# Editing an antibody against a Jeotgalibacillus glutaredoxin family protein

Our target is a glutaredoxin family protein from Jeotgalibacillus. The site spans part of a helix and neighbouring strands joined by a loop, where lysines and an arginine lie among hydrophobic side chains.

Here is the target: MKLTLYTRPTCSDCQQAKKYLKEESIPYTEIDLSNQPDKEGELRAVTGTGIVPAFVFSKQLFFGIKVKRDVYIGFERNEAAVRKLSQAIKSG

And here is our starting antibody Fv: VH: QVQLVESGGGVVQPGRSLRLSCAASGFVFSVYNMHWVRQTTGKGLEWVAIINYDGDSQYYADSVKGRLTISRDNSKNTLYLQMNSLRVEDTALYYCARAYFEPNSDILYLDIWGQGTMVTVSS VL: DIQMTQSPSTLSASVGDRVTITCRASQSINDELAWYQQKPGKAPNLLIYKASTLQSGVPSRFSGSGSGTEFTLTISSLQPDDFATYYCQQDYKPHTFGQGTRVEIK

Computed backbone of the complex, before any changes:
Amino acid sequence: MKLTLYTRPTCSDCQQAKKYLKEESIPYTEIDLSNQPDKEGELRAVTGTGIVPAFVFSKQLFFGIKVKRDVYIGFERNEAAVRKLSQAIKSG
Amino acid sequence: QVQLVESGGGVVQPGRSLRLSCAASGFVFSVYNMHWVRQTTGKGLEWVAIINYDGDSQYYADSVKGRLTISRDNSKNTLYLQMNSLRVEDTALYYCARAYFEPNSDILYLDIWGQGTMVTVSS
Amino acid sequence: DIQMTQSPSTLSASVGDRVTITCRASQSINDELAWYQQKPGKAPNLLIYKASTLQSGVPSRFSGSGSGTEFTLTISSLQPDDFATYYCQQDYKPHTFGQGTRVEIK
Repeated sequence: MKLTLYTRPTCSDCQQAKKYLKEESIPYTEIDLSNQPDKEGELRAVTGTGIVPAFVFSKQLFFGIKVKRDVYIGFERNEAAVRKLSQAIKSG
Repeated sequence: QVQLVESGGGVVQPGRSLRLSCAASGFVFSVYNMHWVRQTTGKGLEWVAIINYDGDSQYYADSVKGRLTISRDNSKNTLYLQMNSLRVEDTALYYCARAYFEPNSDILYLDIWGQGTMVTVSS
Repeated sequence: DIQMTQSPSTLSASVGDRVTITCRASQSINDELAWYQQKPGKAPNLLIYKASTLQSGVPSRFSGSGSGTEFTLTISSLQPDDFATYYCQQDYKPHTFGQGTRVEIK
């Protein structure tokens, strides 16, 4: 399972999200939209909104034949679910 | 306006190679899993290969494993099929197709298809 | 691998007829079945997904049903535009299409 995190530099909830992930040593890919403006369309296509932080947990199923993407918008709003899934990345 | 356009088909001898391309437009290509499907009058529609949205995982039909390679370049909105060691039975019309995407879903049905590119393998 | 078997291979029907095509899976695929229509010289078009959900723009005379291993596509009143080949595809493990059913208008 992999985590992609969409962020903006002016977003305080994004800073809280990155702080948590760093403190817990959770591997993730950051897409900072200020550095990658072409990724704005990707964010909206995956999540349905332009709101950050956006957590995208990508999981392979059926020996990797299927890929499922679970999406959470906002760290504070989804803290319990994001913490649970992030810890599952560390377990393996 | 959503469009897939295949190219690179042709007539080749057995044992030769071809590279197929599929140009995508009108949608955010990097979000979608992509497929190659081929069609003959004898076998109908046959699944060839699948690549996930970010290109990190690929899956192949047993009949093409080790000979055909699916890849994508999300910066160019292009899907590829490298076809090596071609056989007469690889003769088909090759379609590029987009898999439906929805968050929290593992559905793989194909909602957008190209018009196909013809590959003929004959001596 | 999951084998998909369609029946009949070909059928002839008149405008206004109720047409039923069946698709059988070699193992349970829950509701993960799609139906495609293909007209001569054209790419396949998605008609139905998740066994019974109509794709946007598909006429209401088309319906799908079934779960597990047995599935049907029904055209309630056949129209001239409906002569085509119909394929089922299991969406559970994406290796397999049915062999197709060609619908001919009398």

Binder residues carry H: for the heavy chain or L: for the light chain, target residues have no prefix, and numbering runs sequentially along each chain. Every structure and outcome here is predicted, and nothing is measured. A script picks the edits and applies them to the best design so far, which we call the template.

## 1. H:V28L + H:F101L

Introduced into this binder, H:V28L + H:F101L is predicted to impair binding severely. In the template, H:V28 in CDR-H1 rests against helix residues G41, E42 and A45, while H:F101 in CDR-H3 covers V46 and R69. The candidate cannot be placed reliably, so its contacts offer no explanation.

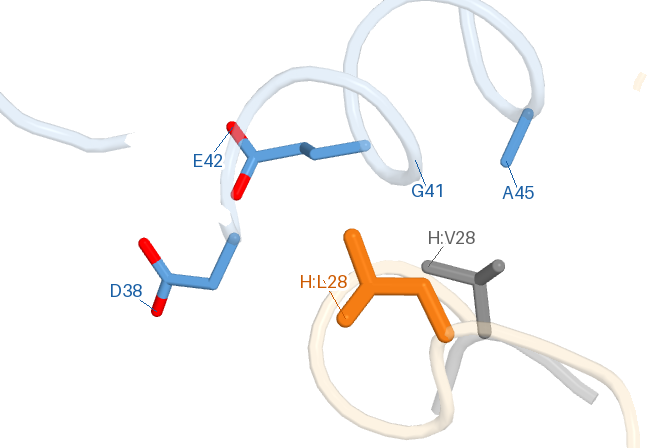
H:V28L, with the old side chain gray, the new one orange, and target residues D38, G41, E42 and A45 blue. These views use one predicted model apiece and draw its polar contacts as dashes; the description keeps to bonds found in a majority of the models.

## 2. H:Y53F + H:P103V

The H:Y53F + H:P103V candidate is likely to bind far less avidly than the template. Without its hydroxyl, the CDR-H2 ring still meets V67 and R69 but loses its hydrogen bond to S58. In CDR-H3, valine keeps proline's contact with V71. The missing bond or a looser loop could be responsible.

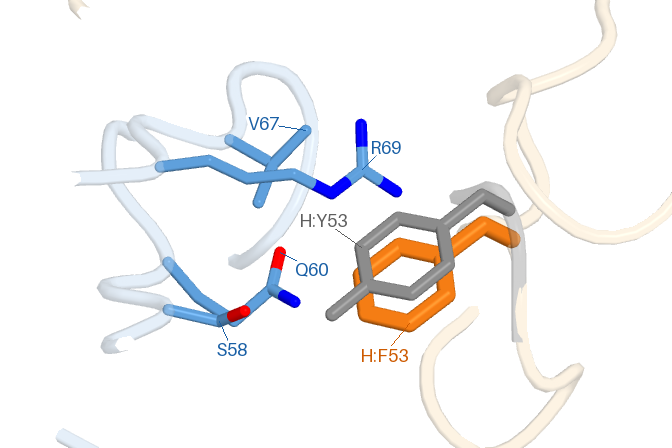
H:Y53F beside target residues S58, Q60, V67 and R69.

## 3. H:V28L

Here's what H:V28L does alone: it sharply lowers predicted affinity. Leucine keeps G41 but gives up E42 and A45, and nearby H:V31 also loses E42. Valine's compact shape apparently fits this helix better than a longer side chain does.

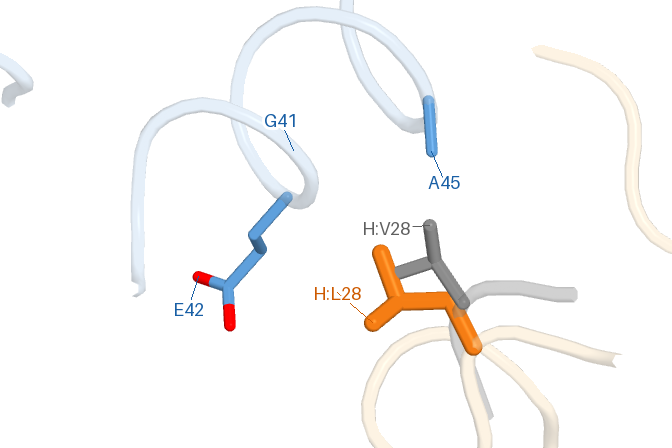
H:V28L beside target residues G41, E42 and A45.

## 4. H:V31E + H:P103V

Together, H:V31E + H:P103V are expected to weaken binding greatly. H:V31 normally nestles against E42, A45 and V46, with its backbone hydrogen-bonded to R69. No dependable pose emerges. Glutamate might repel E42, but we cannot separate that from replacing the proline beside V71.

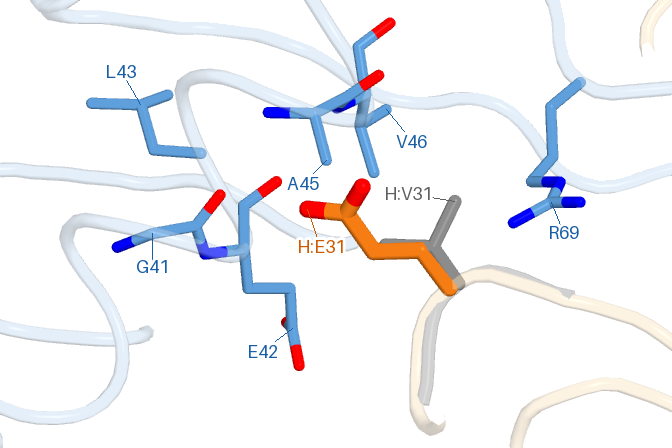
H:V31E laid onto the template's pose, near target residues E42, A45, V46 and R69.

## 5. H:S30Q + H:N52V

The H:S30Q + H:N52V candidate is predicted to bind more avidly than the template. In CDR-H1, glutamine preserves the hydrogen bond to E42 and adds packing against it. In CDR-H2, valine settles onto hydrophobic V67, which asparagine only grazes. Either could help, and we carry both forward.

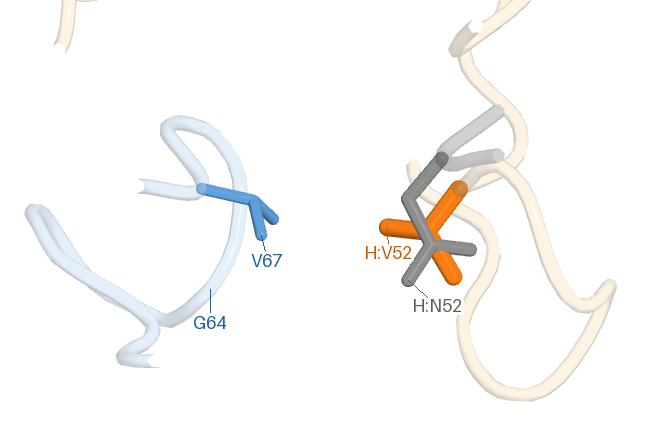
H:N52V beside target residues G64 and V67.

## 6. H:L108N + L:K93R

Here's what H:L108N + L:K93R does: it raises computed affinity. In CDR-H3, leucine's packing against K66 gives way to a hydrogen bond from asparagine to the I65 backbone, a natural partner for an amide. In CDR-L3, arginine lies against F63, whereas lysine meets F62. Their contributions are unresolved, and both join the template.

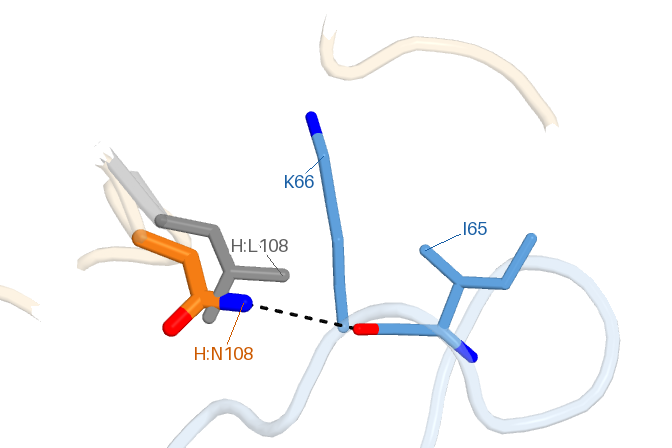
H:L108N beside target residues I65 and K66.

## 7. H:V31Y + L:E32D

In this binder, H:V31Y + L:E32D is predicted to damage binding badly. With no trustworthy pose, we can only infer why. Tyrosine may crowd the helix where valine sits, and the shorter aspartate in CDR-L1 may fail to reproduce glutamate's salt bridge with K66.

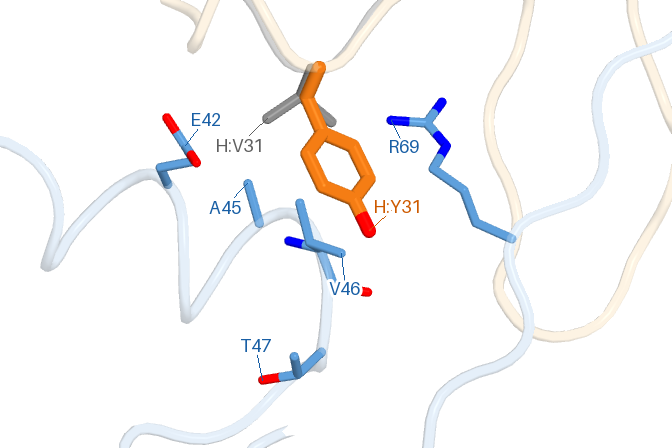
H:V31Y laid onto the template's pose, near target residues E42, A45, V46 and R69.

## 8. H:Y59P

The H:Y59P candidate is expected to bind more tightly than the template. Here in CDR-H2, tyrosine touches G64 and hydrogen-bonds to Q60, whereas proline sits against G64 and I65. Around it, H:I50 gains I65, H:V52 gains G64, and H:D56 picks up a hydrogen bond to Q60. The smaller ring seems to let its neighbours settle closer. We keep this edit.

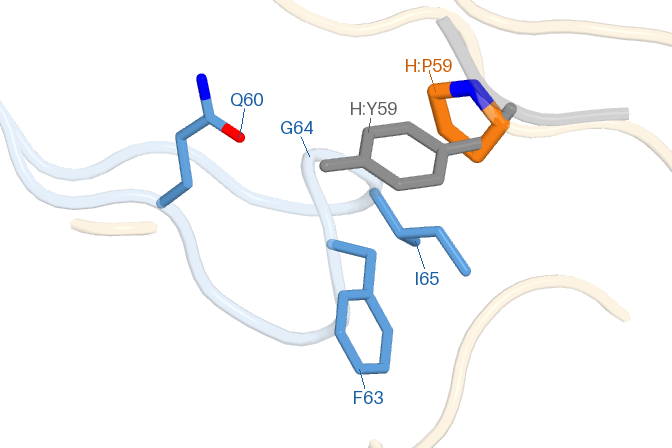
H:Y59P beside target residues Q60, F63, G64 and I65.

## 9. H:D54I + H:F101Y

Here's the effect of H:D54I + H:F101Y: it lowers modelled affinity. Isoleucine forfeits the CDR-H2 salt bridge with K2. Tyrosine keeps the ring against V46 and R69 and adds a hydrogen bond to the V46 backbone, but H:S57 and H:N108 lose theirs to Q60 and I65. The losses plausibly outweigh the gain.

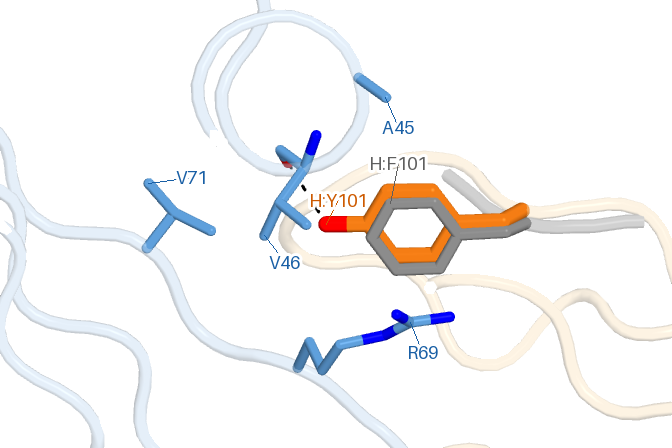
H:F101Y beside target residues A45, V46, R69 and V71.

## 10. H:V31G + H:P59G

Introducing H:V31G + H:P59G is predicted to impair binding heavily. Glycine strips away the side chains facing the helix and the G64–I65 stretch, and makes the backbone more flexible. Either effect could matter, but the candidate has no reliable pose to inspect.

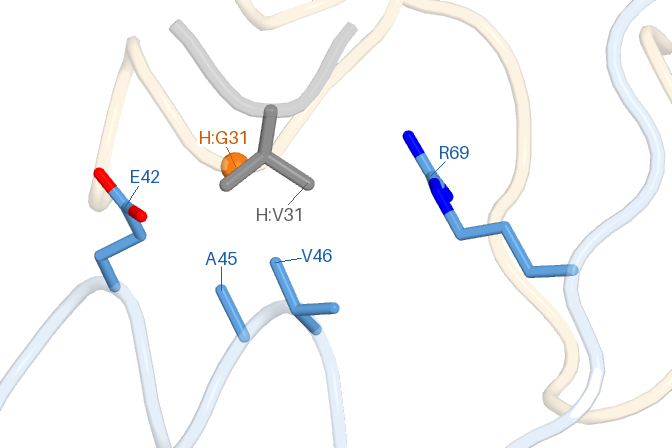
H:V31G with target residues E42, A45, V46 and R69.

## 11. H:V31F

The H:V31F candidate is likely to bind much more weakly than the template. Again no convincing complex forms, and this time the edit stands alone. Phenylalanine is hydrophobic like valine, so the spot against E42, A45 and V46 probably selects for size and shape too.

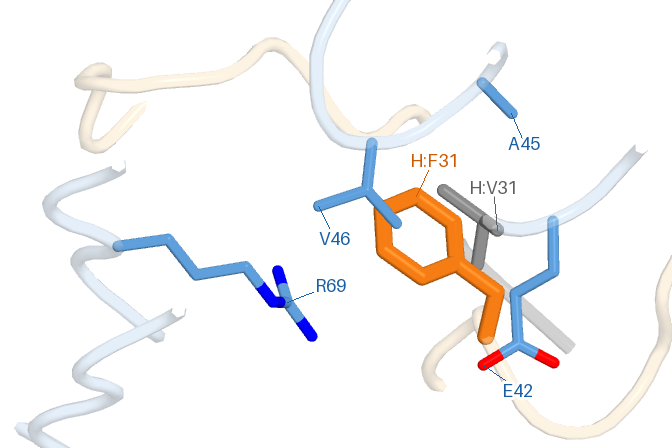
H:V31F with target residues E42, A45, V46 and R69.

## 12. H:D106N

Here's what H:D106N does: it cuts predicted affinity steeply. This CDR-H3 aspartate lies against L61, K66 and K68 and forms a salt bridge with K66. Asparagine merely brushes L61 and K66, and L:P94 loses F62 and K66. Since the size hardly changes, the missing charge is the likely cause.

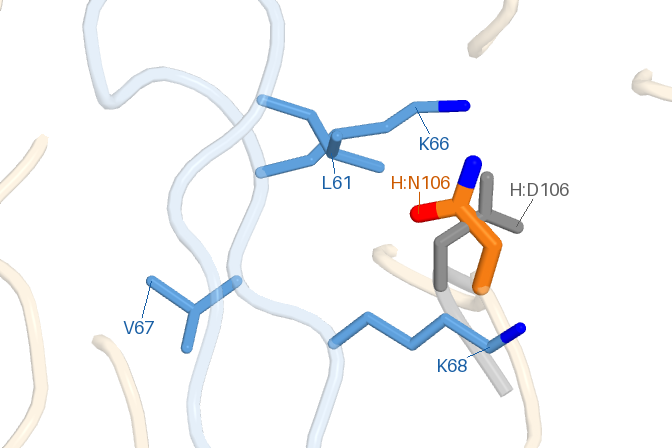
H:D106N beside target residues L61, K66, V67 and K68.

## 13. H:N108D

Placed in this binder, H:N108D has essentially no predicted effect on binding. Aspartate stays against K66 but drops the hydrogen bond to the I65 backbone, and some CDR-H2 contacts go too. Attraction to the lysine may compensate, although no salt bridge appears. The template keeps asparagine.

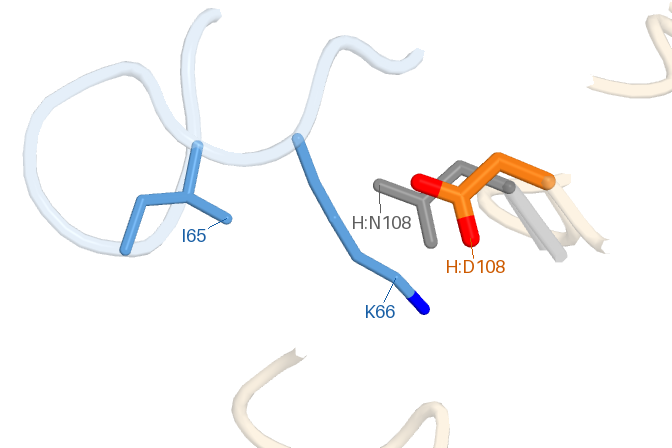
H:N108D beside target residues I65 and K66.

## 14. H:S105T

The H:S105T candidate is expected to bind about as well as the template. Serine and threonine alike only skim V67, K68 and R69 from CDR-H3, so the extra methyl group seems to find little to do. Serine stays.

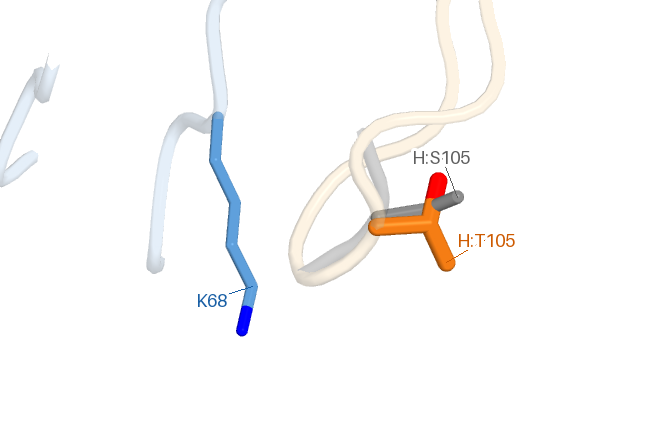
H:S105T beside target residue K68.

## 15. H:D54E + L:Y92G

Here's what comes of H:D54E + L:Y92G: computed affinity falls. Glutamate keeps the charge, yet trades the K2 salt bridge for hydrogen bonds to S58 and Q60. CDR-H1 also loses contacts with E42 and A45. In CDR-L3, both tyrosine and glycine make only glancing contact. The acid's length may matter, though glycine could also loosen its own loop.

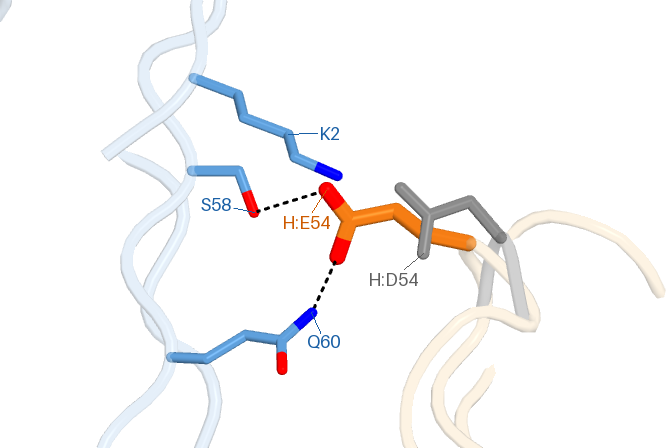
H:D54E beside target residues K2, S58 and Q60.

## 16. H:D106S + L:D91P

Introduced together, H:D106S + L:D91P are predicted to weaken binding drastically. Both aspartates form salt bridges with K66, and L:D91 in CDR-L3 adds a backbone hydrogen bond. Serine retains only K68, while proline scarcely reaches I65 and K66. This again suggests that K66 needs its acidic partners.

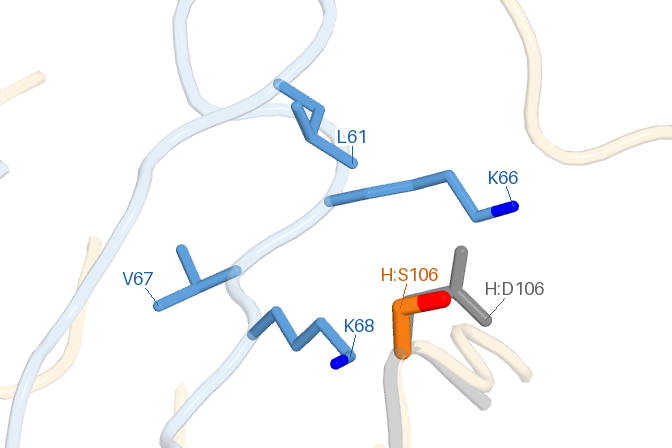
H:D106S beside target residues L61, K66, V67 and K68.

## What this target wants

The best design is candidate 8, carrying H:S30Q + H:N52V + H:Y59P + H:L108N + L:K93R. It is predicted to bind far better than the start, with a confidently modelled interface.

Here is its sequence: VH: QVQLVESGGGVVQPGRSLRLSCAASGFVFQVYNMHWVRQTTGKGLEWVAIIVYDGDSQPYADSVKGRLTISRDNSKNTLYLQMNSLRVEDTALYYCARAYFEPNSDINYLDIWGQGTMVTVSS VL: DIQMTQSPSTLSASVGDRVTITCRASQSINDELAWYQQKPGKAPNLLIYKASTLQSGVPSRFSGSGSGTEFTLTISSLQPDDFATYYCQQDYRPHTFGQGTRVEIK

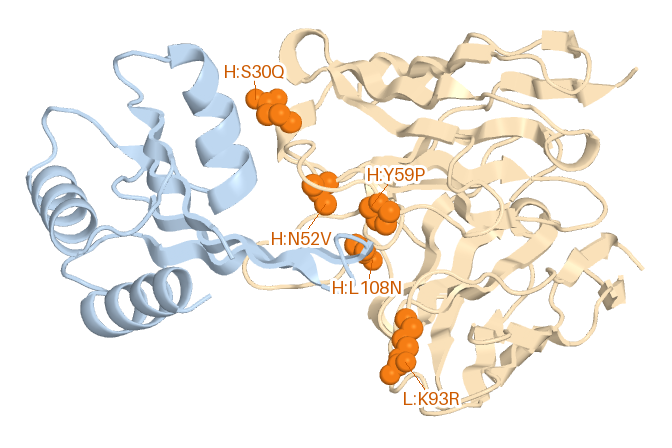
The final complex, with the target pale blue, the binder pale orange, and side chains that differ from the start as orange spheres.

Against the helix, the predictions favor compact valines at H:28 and H:31. Around K66 they favor acids, most clearly H:D106, accompanied by L:E32 and L:D91, while H:D54 and H:D56 pair with K2. Along G64, I65 and V67 they favor modest hydrophobic side chains, with proline at H:59 helping on its own, alongside H:I50 and H:V52. The aromatic rings of H:Y53 and H:F101 both rest against R69.

The support for H:Q30, H:V52, H:N108 and L:R93 comes from paired edits, so their individual worth remains uncertain. There is some latitude at H:105, which accepts threonine, and at H:108, which accepts aspartate.

The predictions argue most directly against lengthening H:V28, putting a bulky ring at H:31, or neutralizing H:D106. More tentatively, they discourage replacing H:D54 or H:P103, or removing the hydroxyl of H:Y53. Even a conservative edit can be costly here, so aim for a close fit at the helix and keep the acids within reach of their lysines.